# Side-chain swaps in a nanobody against ribonuclease P protein

How can a binder grip a surface that mixes charged side chains, nonpolar patches and exposed backbone? This site on the ribonuclease P protein component of Bacillota poses that problem. All structures and binding outcomes here are computer predictions, based on a model's rating of the interface rather than on measurement.

Target: MKFSVSMKKNHEFRRLYAKGKSAATPSLVVYFRQTNRDYNKLGVTVSTKVGNAVKRNLVRRRLREIYRLNEERIPKGIDMVVVARQKSPYVSYAELEKAYLYACSRLQILSDLPKSGDNG

Starting nanobody: QVQLVESGGGLVQPGGSLRLSCAASGRGFRKLNLNWVRQPPGKGLEWVSGITARFGISVYADSVEGRFTIIRDNDKKMVYLQMTSLKTEDTAVYYCAKDNPKKNYGLDAFDSEGQGTQVTVSS

Numbering is sequential along each chain, with no antibody scheme. Each candidate alters the parent, the best binder so far, and replaces it only if it ranks higher.

## Y to Q at position 105

Binder Y105, in the CDR3 loop, hydrogen-bonds through its backbone to target S22, A24 and R106, and rests against A23, R106 and L107. What does glutamine do?

Prediction: The predicted effect is positive, and this candidate becomes the parent. Q105 keeps everything except the contact with target L107, and binder D62 gains packing against target K87. These changes do not clearly explain the gain.

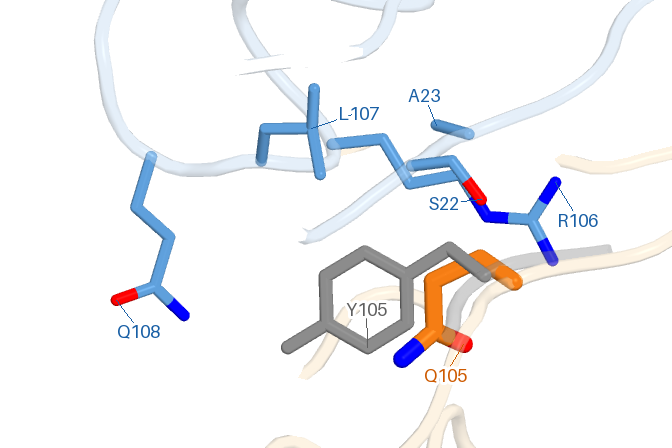
Y (old, gray) to Q (new, orange) at position 105, with target S22, A23, R106 and L107 in blue. Only one of the repeated predictions is pictured each time, with dashes for its possible hydrogen bonds; the text follows the consensus of the predictions, so the two can differ.

## P to Q at position 101, F to Y at position 110

In CDR3, P101 has no lasting target contact, while F110 grazes target R106. Do more polar replacements matter?

Prediction: Predicted affinity is essentially unchanged, so the parent stays. Y110 packs against target R106, but binder Q105 loses its contacts with target S22, A23 and A24, perhaps cancelling any benefit.

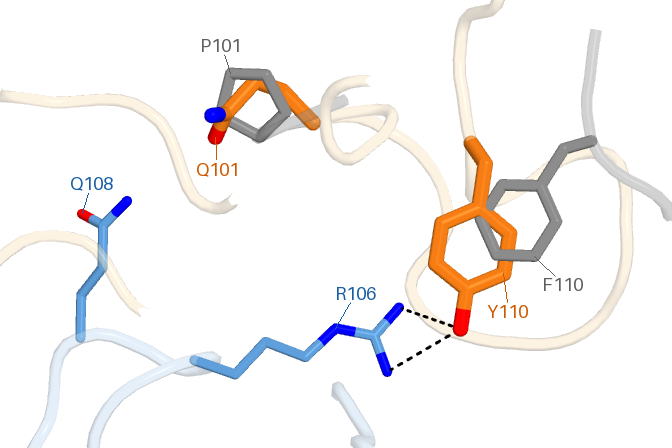
The swaps at positions 101 and 110, overlaid near target R106 and Q108.

## I to P at position 57, V to Y at position 59

In the CDR2 region, I57 lies against target helix residues K98, L101 and Y102, and binder V59 also meets Y102. How do proline and tyrosine fare?

Prediction: This is a far poorer predicted binder, with no reliable pose. Proline may distort the backbone, or tyrosine may crowd the helix.

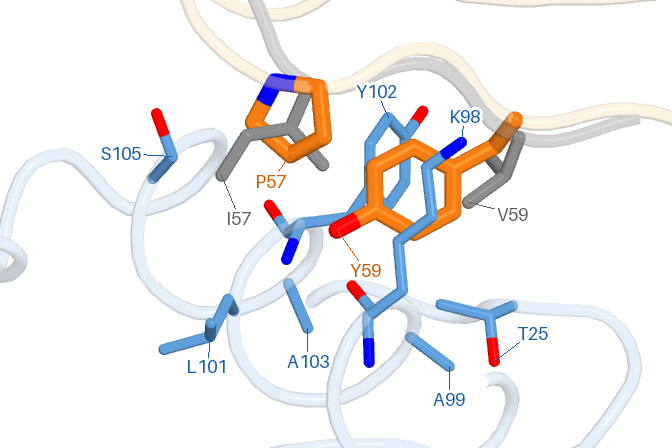
The swaps at positions 57 and 59, overlaid near target K98, L101 and Y102.

## T to G at position 52

T52 in CDR2 touches target Y102, S105 and R106 and hydrogen-bonds to S105. What follows from removing its side chain?

Prediction: Predicted affinity decreases sharply, and the binder cannot be placed with confidence. Threonine probably supplies both a useful hydroxyl and compact packing.

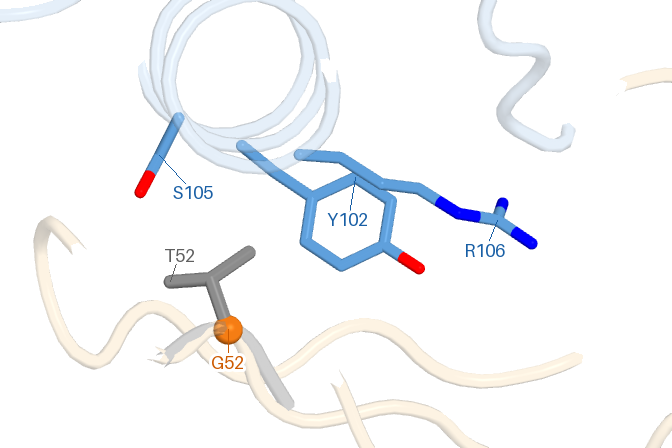
T to G at position 52, overlaid near target Y102, S105 and R106.

## K to R at position 103, A to G at position 109

Neither CDR3 residue touches the target consistently. What happens when both change?

Prediction: The candidate is superior by the score, and both swaps are carried forward. Neither new residue makes steady contact here, so the gain is unexplained and cannot be assigned to either.

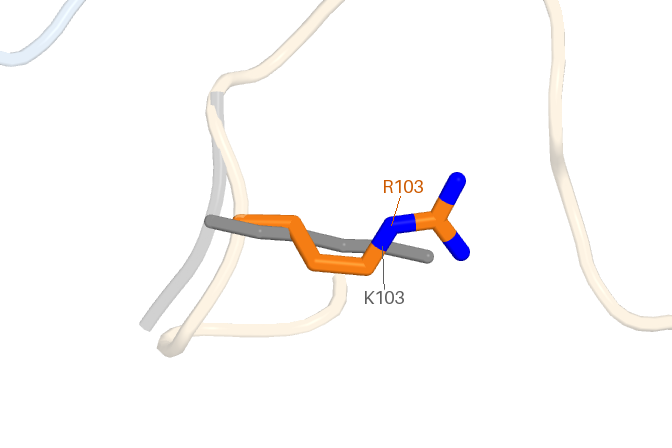
K to R at position 103, with no target residue near enough to draw.

## R to H at position 54, Q to E at position 105

R54 in CDR2 forms a salt bridge with target D112, while Q105 pairs with the target backbone at S22 and A24. How does altering these charges play out?

Prediction: The predicted effect is strongly negative. H54 trades the salt bridge for a backbone hydrogen bond to target S105, and E105 only brushes target S22 and Y31. Losing either the charge pair or the strand pairing could be responsible.

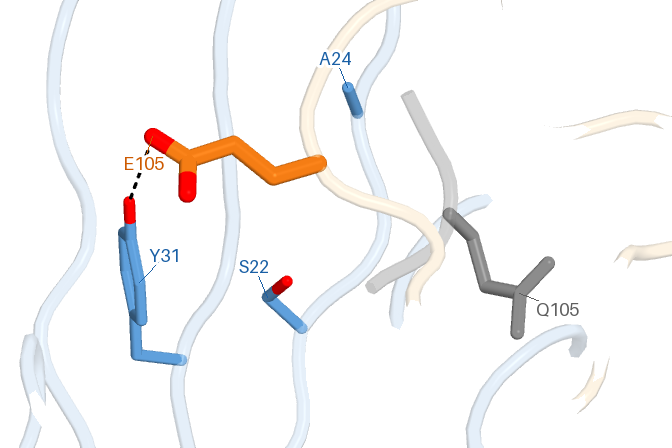
Q to E at position 105, overlaid near target S22, A24 and Y31.

## N to W at position 33, G to Q at position 106

N33 in CDR1 touches target R106 and hydrogen-bonds to its backbone. The backbone of G106 in CDR3 bonds to the same arginine. What do larger residues bring?

Prediction: The candidate is far inferior by the score, and its pose is uncertain. Either swap might crowd target R106.

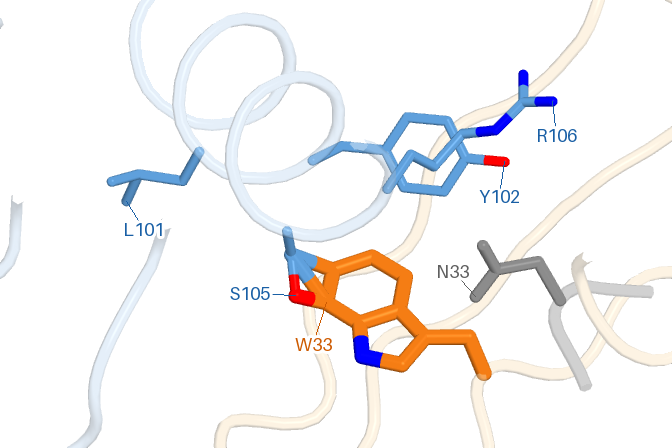
N to W at position 33, with target Y102, S105 and R106.

## Q to Y at position 105

Binder Q105 makes backbone bonds to target S22, A24 and R106 and touches A23 and R106. What does tyrosine do in the present parent?

Prediction: Predicted affinity increases, giving a new parent. Y105 keeps those contacts and regains target L107, although binder S58 loses a backbone bond to target K98 and binder D99 loses packing against target R106. Since glutamine ranked higher earlier, the preference may depend on the loop context set by positions 103 and 109.

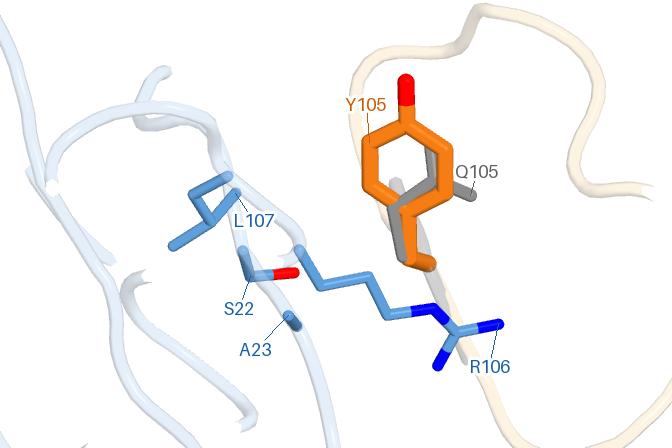
Q to Y at position 105, with target S22, A23, R106 and L107.

## G to V at position 106

Binder G106 bonds to target R106 through its backbone. How does a branched side chain affect the design?

Prediction: Predicted affinity decreases greatly. V106 scarcely reaches target R106. Binder N104 and Y105 gain packing on the target strand, but binder R103 loses bonds it makes in this parent to target A18 and G20. The loop's shape may require glycine.

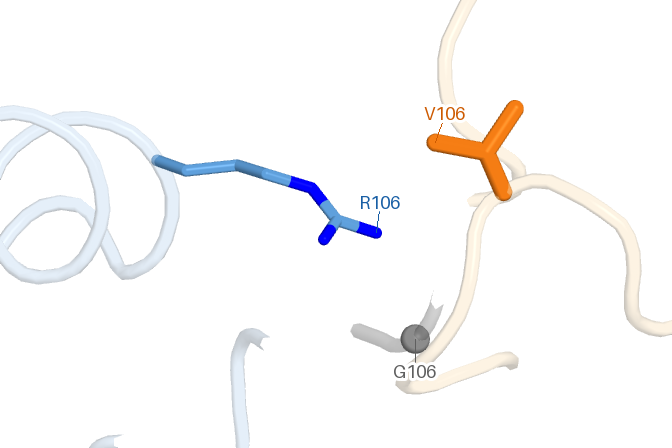
G to V at position 106, overlaid near target R106.

## I to R at position 57, N to H at position 104

Binder I57 sits against target K98, L101 and Y102, while N104 in CDR3 hydrogen-bonds to target S22. What comes of replacing both?

Prediction: A much poorer predicted binder results, without a dependable pose. Arginine may be repelled by target K98, though histidine's share is unknown.

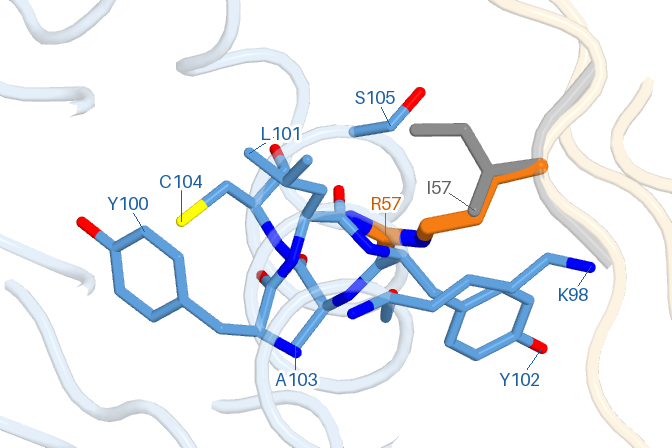
I to R at position 57, overlaid near target K98, L101 and Y102.

## R to N at position 103

Binder R103 now lies along target K19, G20 and K21 and hydrogen-bonds to the backbone of A18, G20 and S22. How does asparagine compare?

Prediction: It is inferior by the score. N103 retains only the contacts with target K21 and S22, probably being too short to reach the other backbone carbonyls.

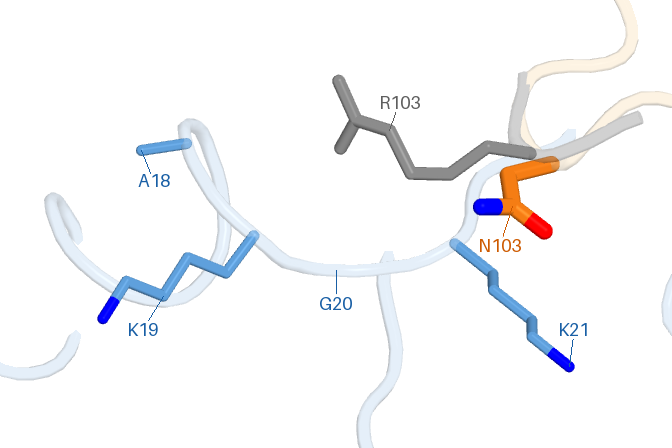
R to N at position 103, with target A18, K19, G20 and K21.

## I to E at position 57

Binder I57 contacts target K98, L101 and Y102. What does a negative charge do here?

Prediction: The predicted effect is heavily negative, and no trustworthy pose emerges. Despite the nearby lysine, this patch seems to favor nonpolar packing, consistent with the proline and arginine candidates.

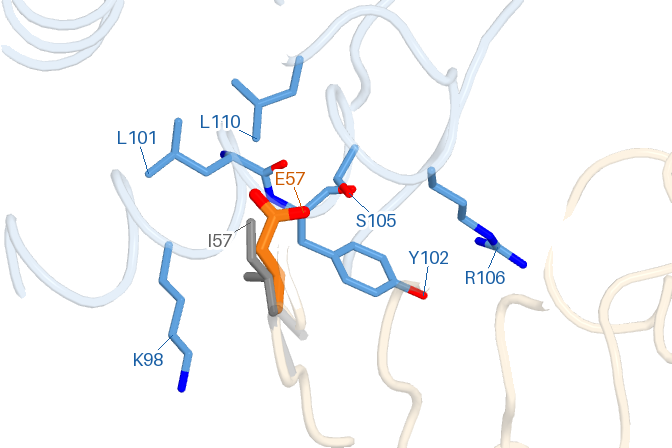
I to E at position 57, overlaid near target K98, L101 and Y102.

## G to A at position 50

G50, at the base of CDR2, skims target Y102. What difference does a methyl group make?

Prediction: Predicted affinity decreases steeply. A50 packs against target Y102, but binder R103 loses its bonds to target A18 and G20, and binder Y105 its bond to target R106. The methyl may nudge the binder out of position.

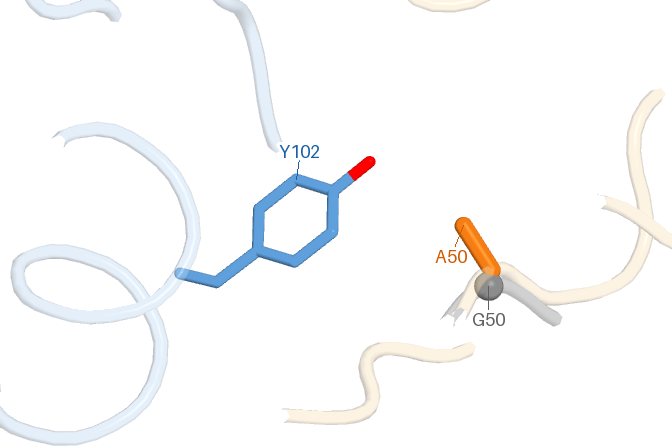
G to A at position 50, with target Y102.

## F to S at position 55

F55 in CDR2 covers target loop residues L110, S111 and D112. How does a small polar residue fare?

Prediction: Serine gives a far poorer predicted binder. It hydrogen-bonds to target D112, which apparently cannot replace the ring's broad packing.

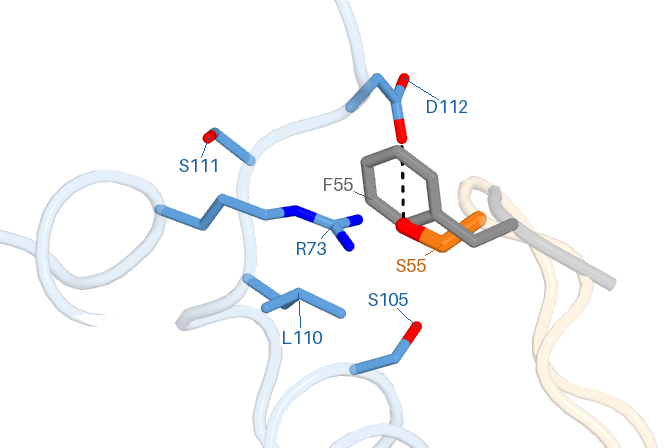
F to S at position 55, with target L110, S111 and D112.

## N to S at position 35

N35, at the end of CDR1, lightly touches target Y102. What if it is shortened?

Prediction: By the score, the candidate is much inferior. S35 has no steady contact, binder N104 gains a bond to the backbone of target S22, and binder Y105 loses its bond to target R106. These shifts hardly explain so large a drop, though N35 might support CDR3.

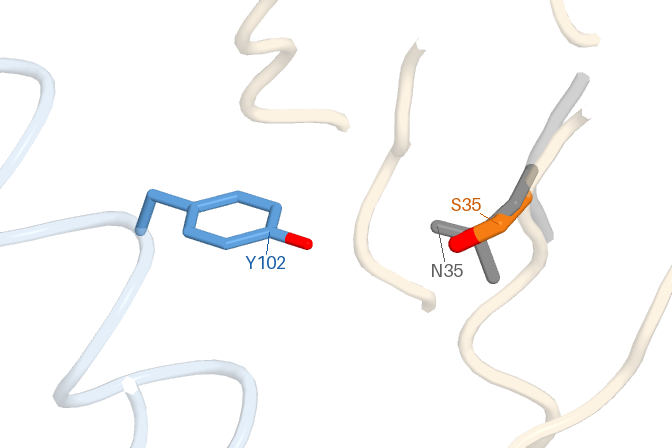
N to S at position 35, with target Y102.

## N to F at position 33

In this parent, binder N33 only grazes target R106. What does an aromatic ring change?

Prediction: The predicted effect is large and negative. F33 packs against target S105 and R106, but binder T52 loses its bond to the former and its packing on the latter, and binder S58 its bond to target K98. Bulk here probably displaces CDR2, as tryptophan may also do.

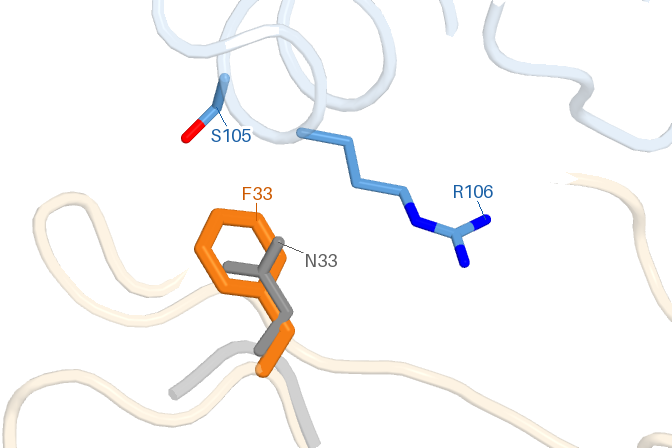
N to F at position 33, with target S105 and R106.

## What this target wants

The best design is the candidate that restores Y105. It differs from the start only by K to R at position 103 and A to G at position 109, yet is a far better predicted binder, with a confidently modelled interface.

Final nanobody: QVQLVESGGGLVQPGGSLRLSCAASGRGFRKLNLNWVRQPPGKGLEWVSGITARFGISVYADSVEGRFTIIRDNDKKMVYLQMTSLKTEDTAVYYCAKDNPKRNYGLDGFDSEGQGTQVTVSS

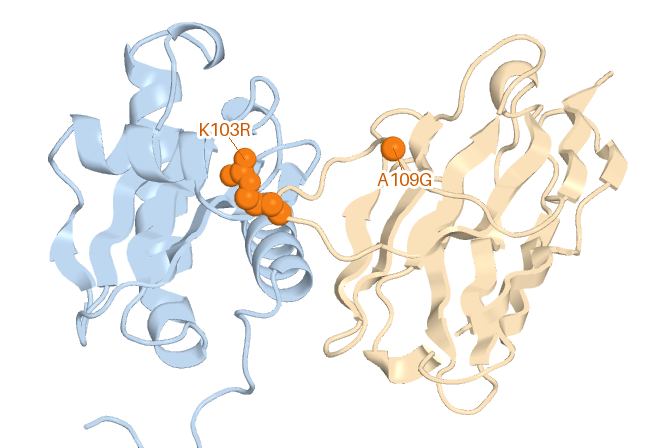
The final complex, with the target pale blue, the binder pale orange and the changed side chains as orange spheres.

Around the binder's CDR2, the predictions favor nonpolar I57 and V59 against the target helix, a compact hydroxyl-bearing T52 beside target S105, and aromatic F55 on the adjoining target loop. Binder R54, D62 and D99 add salt bridges to target D112, K87 and R106, respectively, though none is tested alone.

In CDR3, they favor backbone pairing with the target strand, a long hydrogen-bond donor at 103, glycine at 106 and, alongside R103 and G109, tyrosine at 105.

They disfavor charge at binder position 57, added bulk at 33, 50 or 106, and smaller side chains at 35, 52, 55 or 103. A new contact is worth weighing against the hydrogen bonds it may cost elsewhere.